Recognition of a Pectobacterium Pilin by a Designed Minibinder

The target was the type 4 pilus major pilin from Pectobacterium.

Target sequence: MKLMKRGLIDTTDTSISTGMRYFGLGMVGAAALLAYYMFFSVSASQAMSTLISAARSGYTYGVGYSGNMVPALIKSKQVAKVFKVDGDKIYNNDGGEVTVVGNGFGFIATTNNVSESTCTKMSPQLSLNDVKSVSINGKSFTSTISETDSAASCNAGRTNTIVVTTNS

Starting binder sequence: MKEVIKLAEEALEKARKGEHEEAGQLMAKVDPLVQSGHPEFYQPLAKFHEAKDFGTSGKETEKAIEEILEIARALA

Modelled complex:
Amino acid sequence: MKLMKRGLIDTTDTSISTGMRYFGLGMVGAAALLAYYMFFSVSASQAMSTLISAARSGYTYGVGYSGNMVPALIKSKQVAKVFKVDGDKIYNNDGGEVTVVGNGFGFIATTNNVSESTCTKMSPQLSLNDVKSVSINGKSFTSTISETDSAASCNAGRTNTIVVTTNS
Amino acid sequence: MKEVIKLAEEALEKARKGEHEEAGQLMAKVDPLVQSGHPEFYQPLAKFHEAKDFGTSGKETEKAIEEILEIARALA
């Protein structure tokens, strides 16, 4: 029934009820999305560290590493399931390409378009490995990266590039 | 390729002035633009990243950027 004169609360009755439903759905959706990102951010960090460790098995004595190492990593099934494999390429959970390129006695591992949360957590963890440097968006660290350092260097959005350089 | 060329040209100018961290920040924006679908950039980008941190002279950094520019201009 329509009343010609109703207060603001009456004109919002359906809107409040609808808003409560969307708020409830939004809260459940946001909580699920947050848990998803927190879980996969940790998994992505461990997967990247594992990929780097696996890449070390490609060392050829007296020669080191050569060329694009990703196809060999895929073929040897050394790529964690959190990565997406498409042909001879690997993509991280944020949609960025991951590359591993031999460079003499070391290699360069790059992960692109990394979210801010993954960038902030991954960079310190990668710096704990036996690596030559970790670079966040072009800023290089040759020692352990604190979460304060990574938070200062990681940008909002899926805009972060992390580069790991190794000696071996 | 237009954005890649712009970024690399700016990075080359920074590298020639000895501003290697600024060049690194510019080139970090190039990686996501080209790696997907352009494997010809993989090695030059890797050379740049290593040279920026551990090169014995600024010339190695400039050379890597010039190679990236050459590839990008050929694709433009």
């Amino acid at each position: 029934m329509k009343l010609m004169k109703r207060g603001l609360i009456d004109t919002t009755d359906t809107s409040i009820s609808t808003g409560m439903r969307y708020f409830g759905l939004g809260m459940v959706g946001a909580a699920a999305l947050l848990a998803y990102y927190m879980f996969f951010s940790v998994s992505a960090s461990q997967a990247m560290s594992t990929l780097i460790s696996a890449a070390r098995s490609g060392y050829t004595y007296g020669v080191g590493y050569s060329g694009n190492m990703v196809p060999a990593l895929i073929k040897s099934k050394q790529v964690a399931k959190v990565f997406k494999v498409d042909g001879d390429k690997i993509y991280n959970n944020d949609g960025g390409e991951v590359t591993v390129v031999g460079n003499g006695f070391g290699f360069i591992a790059t992960t692109n378009n990394v979210s801010e949360s993954t960038c902030t957590k991954m960079s310190p963890q990668l710096s704990l490995n036996d690596v030559k440097s970790v670079s966040i968006n072009g800023k290089s660290f040759t020692s352990t990266i604190s979460e304060t350092d990574s938070a200062a260097s990681c940008n909002a959005g899926r805009t972060n590039t992390i580069v790991v350089t190794t000696n071996s | 390729m237009k954005e890649v060329i712009k970024l690399a040209e700016e990075a080359l100018e920074k590298a020639r002035k000895g501003e290697h961290e600024e060049a690194g920040q510019l080139m970090a924006k190039v990686d996501p633009l080209v790696q997907s679908g352009h494997p010809e950039f993989y090695q030059p980008l890797a050379k740049f990243h290593e040279a920026k941190d551990f090169g014995t002279s600024g010339k190695e950094t400039e050379k890597a950027i010039e190679e990236i520019l050459e590839i990008a201009r050929a694709l433009a």

All structures and binding effects described here were computed, and none was measured.

1. The first round introduced S36G and K52E into the starting binder, the initial reference. The backbone of loop residue S36 had hydrogen-bonded to target E97, while K52 in helix 3 bonded to target S140 and the G138 backbone. In this variant, predicted recognition was poorer than in the reference, and both mutations were discarded. No reliable binding geometry emerged. Glycine may have loosened the loop, or glutamate may have removed a needed hydrogen-bond donor.

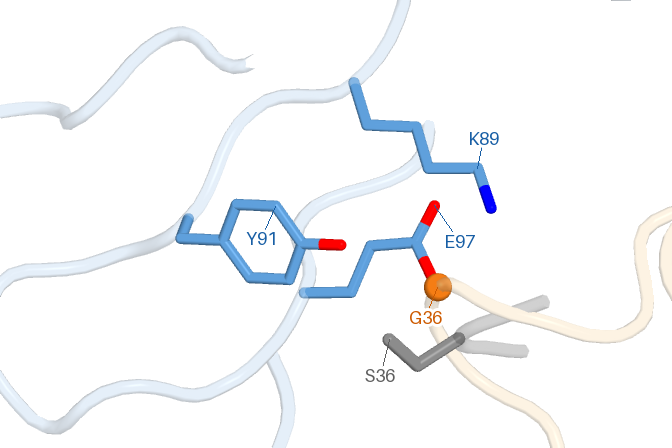
Binder S36G is overlaid on the reference pose, with the old side chain gray, the new residue orange, and target K89, Y91 and E97 blue. The close-ups each come from a single predicted structure, whose polar contacts are dashed; only those that persist from model to model count as bonds in the text.

2. Next came Q25Y in helix 2 and P39E in helix 3. Binder Q25 had grazed target N137 and G138, and P39 had no steady partner. Modelled binding rose, and the variant became the reference. Y25 additionally brushed target N155, while E39 lay near the like-charged target D88. These contacts did not explain the gain.

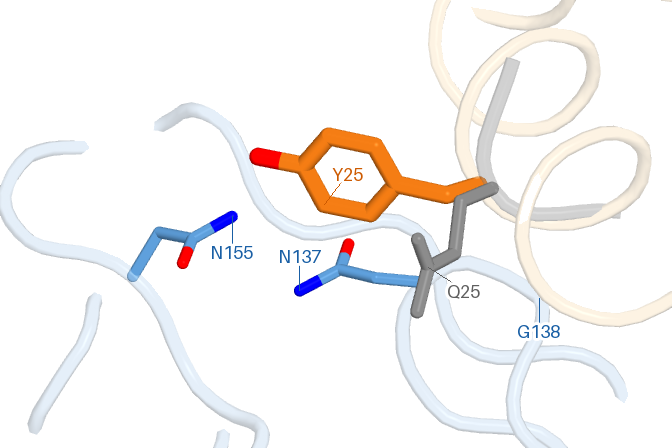
Binder Q25Y is shown with target N137, G138 and N155.

3. This round combined Q35F and D53N. Loop residue Q35 had rested against target E97 and bonded to its backbone, and D53 in helix 3 had bonded to target S133 and S140. Carrying both mutations, the binder was greatly impaired in predicted binding, so the reference stood. The variant could not be placed with confidence. A bulky phenyl ring unable to donate a hydrogen bond may have suited this polar patch poorly, though neither mutation was tested alone.

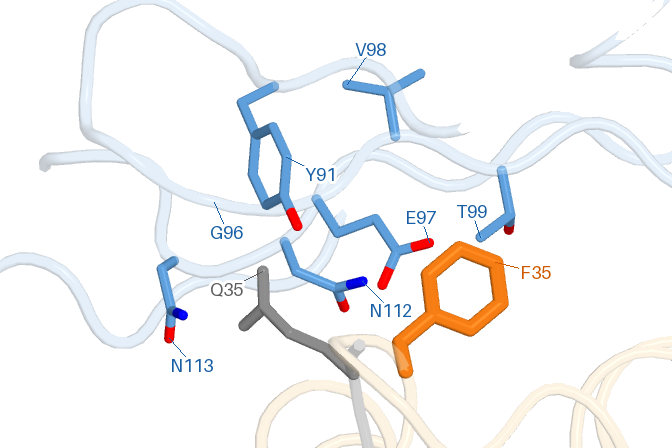
Binder Q35F is overlaid on the reference pose near target E97, T99 and N112.

4. The mutations were G37E, K52H and D53N. Loop residue G37 had skimmed target K89, while binder K52 and D53 bonded to target G138, S133 and S140. In this variant, the computed interaction was strengthened, and all three were retained. E37 found no lasting partner, H52 kept the bond to the target G138 backbone, and N53 bonded instead to target T165. Binder E50 also gained contact with target I108, and E39 no longer lay near target D88. The benefit may have come from this broader rearrangement.

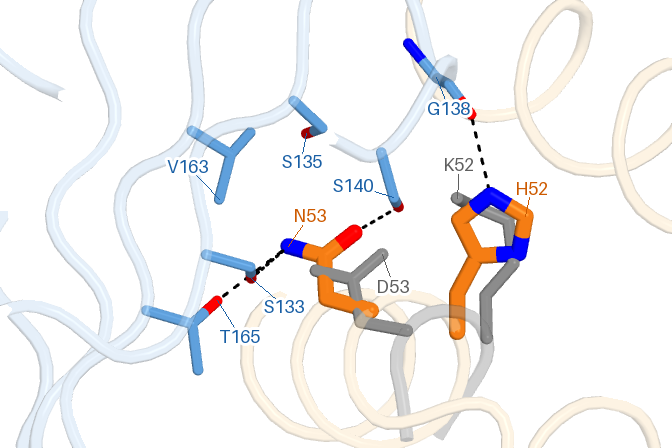
Binder D53N and K52H are shown with target S133, G138, S140 and T165.

5. Helix 3 received E50Y and F54L. Binder E50 had touched target N103 and I108, hydrogen-bonding to the former, and F54 had lain against target K132 and T165. The predicted verdict on binding was favorable, and the pair joined the reference. Y50 gave up the hydrogen bond but covered target N103, I108 and T165, while L54 kept the partners of F54. Binder S36 gained a bond to target E97, and N53 settled against target S140. An aromatic ring plausibly covered this partly nonpolar surface better than a carboxylate, although leucine may also have contributed.

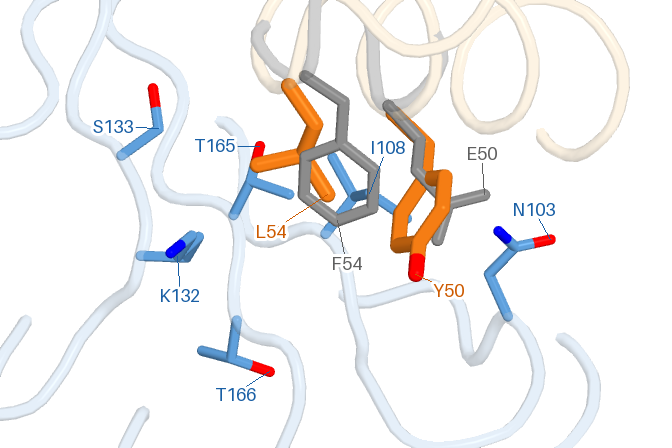
Binder E50Y and F54L are shown with target N103, I108, K132 and T165.

6. This round paired E39W with H52L. Binder E39, again near target D88, had formed a salt bridge with target K89, and H52 had bonded to the target G138 backbone. Predicted affinity fell far below that of the reference, and neither mutation was kept. No dependable complex was obtained. Neither hydrophobic replacement could reproduce the original polar interaction, which may explain the loss.

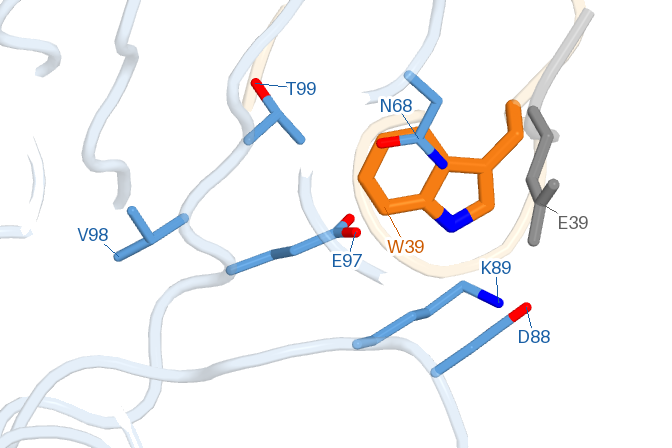
Binder E39W is overlaid on the reference pose near target D88 and K89.

7. Next came E21D and Y42D. E21 in helix 2 had formed a salt bridge with target K139, while Y42 in helix 3 lay against target N68 and T99 and bonded to E97. Predicted recognition was much poorer than in the reference, which stayed in place. D21 scarcely reached target K139, and D42 contacted target V101 in place of the tyrosine's partners. Both shorter side chains probably lacked the necessary reach, and new contacts from binder Q43 and H49 did not compensate.

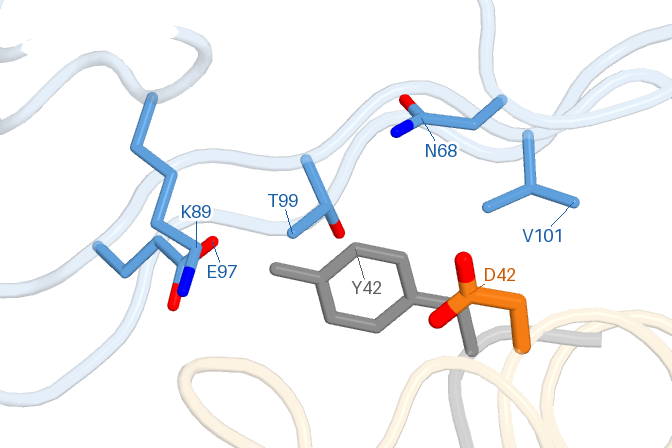
Binder Y42D is shown with target N68, E97, T99 and V101.

8. The mutations were Q35K and H49T. Binder Q35 had touched target E97 and bonded to N112, and H49 in helix 3 had rested on target V163. Modelled binding dropped sharply, and the pair was discarded. The bound arrangement was uncertain. Threonine may have been too short to cover the valine, or lysine may have substituted poorly for the amide.

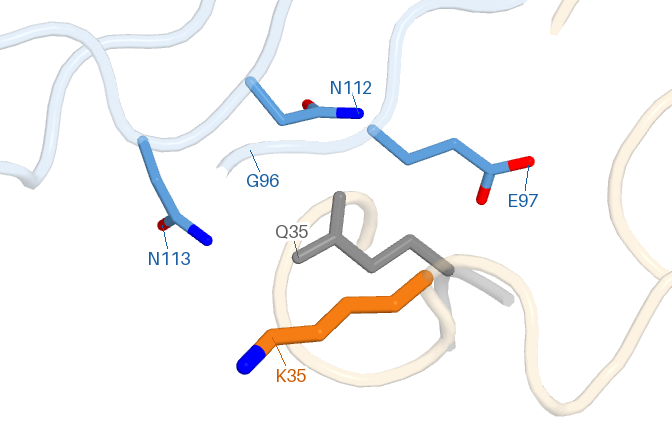
Binder Q35K is overlaid on the reference pose near target E97 and N112.

9. This round combined S36K and Y42H. Binder S36 had touched target K89 and bonded to Y91 and E97, while binder Y42 engaged target N68, T99 and E97. Carrying these mutations, the binder was severely impaired in computed binding, and the reference stood. No trustworthy pose was found. Lysine may have been crowded or repelled beside target K89, and histidine may have fallen short of the tyrosine's partners.

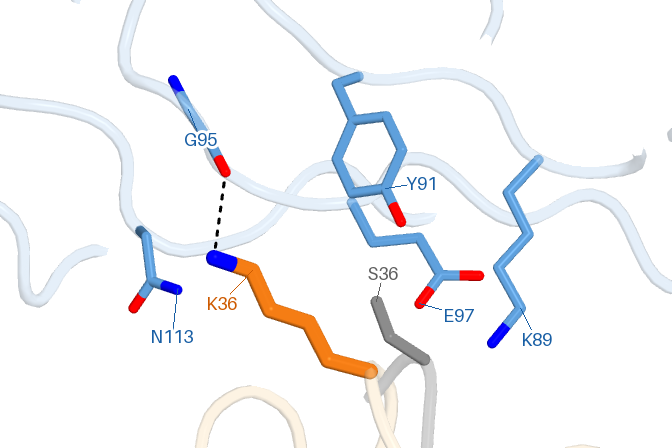
Binder S36K is shown with target K89, Y91 and E97.

10. Helix 3 received E39F and N53T. Binder E39 had paired with target K89, and N53 had bonded to target T165 and, through its backbone, S140. The modelled interaction was greatly weakened, so neither mutation was retained. Its geometry remained unresolved. Phenylalanine could not form the salt bridge, and the shorter, branched threonine may have missed target T165 or strained the helix.

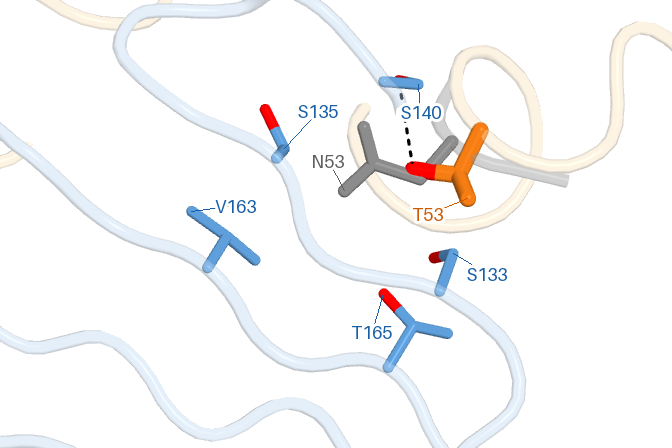
Binder N53T is shown with target S135, S140 and T165.

11. Next came P32E with Y42D. P32 in helix 2 had rested on target N112, and Y42 had engaged target N68, E97 and T99. The predicted verdict was strongly unfavorable, leaving the reference unchanged. No convincing placement emerged. A second loss involving Y42D suggested that the tyrosine mattered, although another mutation accompanied it each time.

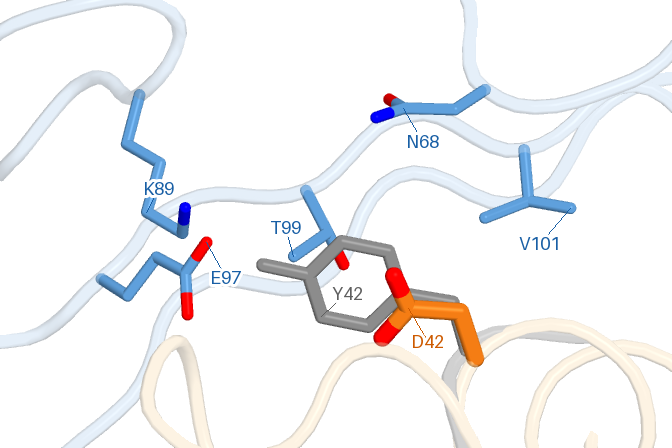
Binder Y42D is overlaid on the reference pose near target N68, E97 and T99.

12. The mutations were D31R, E39P and Y50E. D31 in helix 2 had touched target T161, E39 had paired with target K89, and Y50 had covered target N103, I108 and T165. Expected affinity fell steeply relative to the reference, and all three were discarded. New contacts could not be assigned reliably. The two reversions removed a salt-bridge partner and an aromatic surface, and arginine may have added unwelcome bulk, but their effects could not be separated.

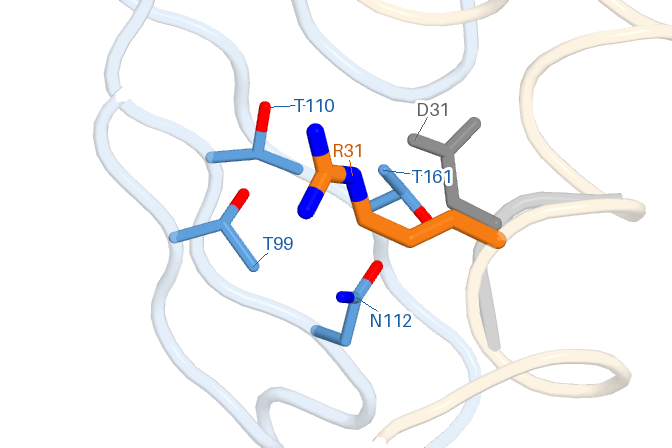
Binder D31R is overlaid on the reference pose near target T110, N112 and T161.

13. This round paired D31S with Q35S. Binder D31 had contacted target T161, while Q35 touched target E97 and bonded to N112. Predicted recognition was improved, and this variant became the reference. S31 took over the bond to target N112, and S35 stayed against target E97. Binder S36 traded its side-chain bonds to target Y91 and E97 for close packing, and Y42 reached target V101. The small polar side chains may have let the surfaces fit more closely.

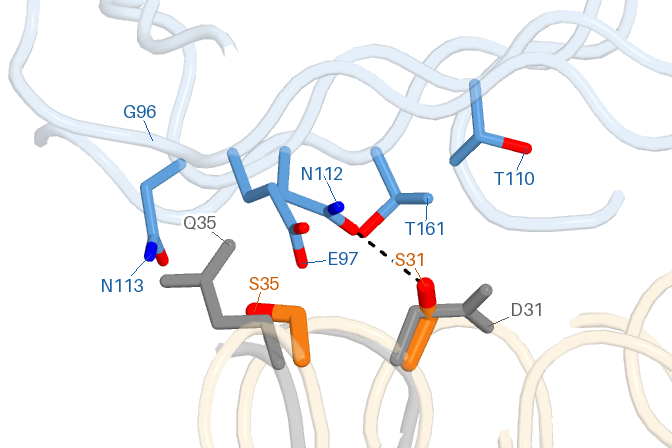
Binder Q35S and D31S are shown with target E97, N112 and T161.

14. Next came A28S, T56L and T61S. A28 in helix 2 had touched target N137 and bonded through its backbone to target T161. Binder T56, in a loop, and T61, in helix 4, had no steady partners. Modelled binding held about steady, and the reference was kept. S28 preserved the alanine's contacts and leaned on target T161, while L56 and S61 remained unengaged. Binder K29 gained a bond to the target T159 backbone, but S36 lost packing against target E97, so small effects may have cancelled.

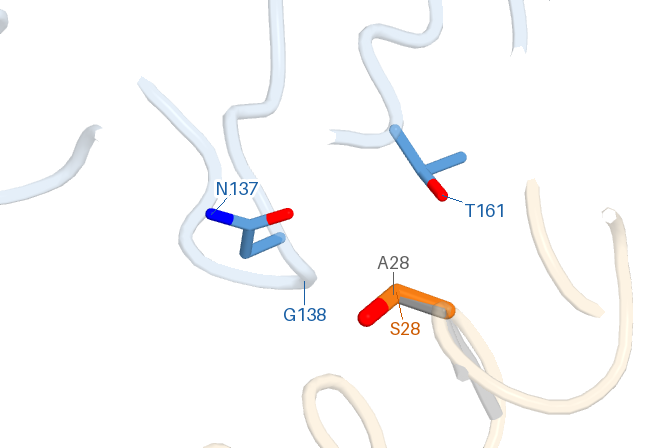
Binder A28S is shown with target N137, G138 and T161.

15. The mutations were S36D and Y50L. Binder S36 had nestled among target K89, Y91 and E97, and Y50 had covered target N103, I108 and T165. Carrying both, the binder was heavily impaired in predicted binding, and neither was adopted. D36 formed hydrogen bonds but placed its negative charge beside target E97, while L50 lost target T165. The salt bridge from binder E39 to target K89 also disappeared, as did the contact of Y25 with target N137. Repulsion and reduced coverage were both plausible causes.

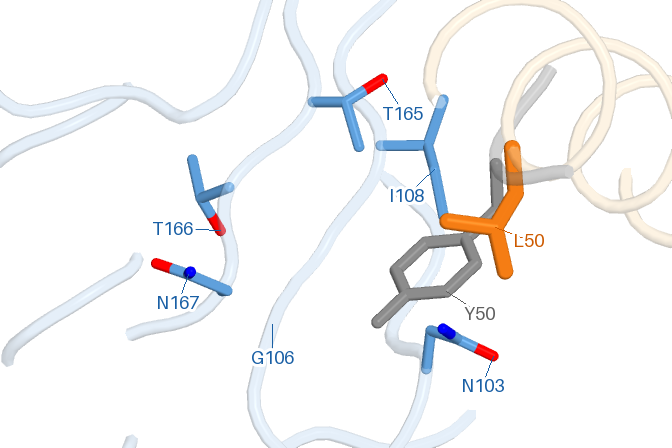
Binder Y50L is shown with target N103, I108 and T165.

The best design was the reference from round 13, predicted to bind far better than the start. It carried Q25Y, D31S, Q35S, G37E, P39E, E50Y, K52H, D53N and F54L.

Final binder sequence: MKEVIKLAEEALEKARKGEHEEAGYLMAKVSPLVSSEHEEFYQPLAKFHYAHNLGTSGKETEKAIEEILEIARALA

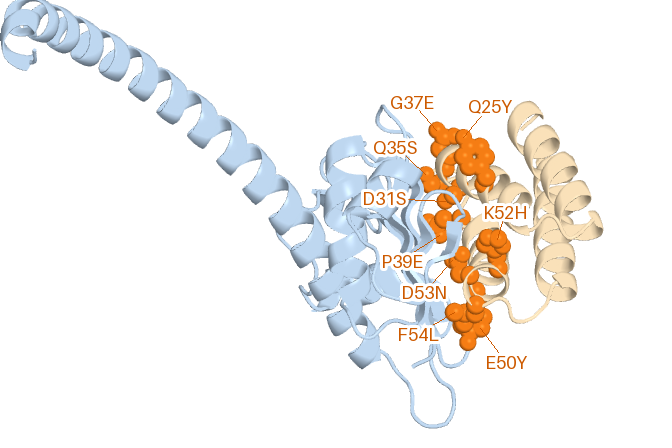
The final complex is shown with the target pale blue, the binder pale orange, and side chains that differ from the start as orange spheres.

Because mutations came in groups, preferences at single positions remained inferences. The predictions favored an interface carried mainly by binder helix 3, with tyrosine at 42 against target N68, E97, T99 and V101, and tyrosine at 50 across target N103, I108 and T165. Binder A46 and H49 covered the nonpolar target V101, I108 and V163, and leucine sufficed at 54. Around this core, the predictions favored glutamate at 39 for target K89, a hydrogen-bond donor at 52 for the target G138 backbone, and asparagine at 53 for target S135 and T165. Small polar residues at binder 31, 35 and 36 suited the patch around target E97 and N112. They disfavored variants with large or positive replacements at 31 and 35, glycine or either charge at 36, smaller residues at 42 and 50, threonine at 49 or 53, and hydrophobic replacements at 39 and 52.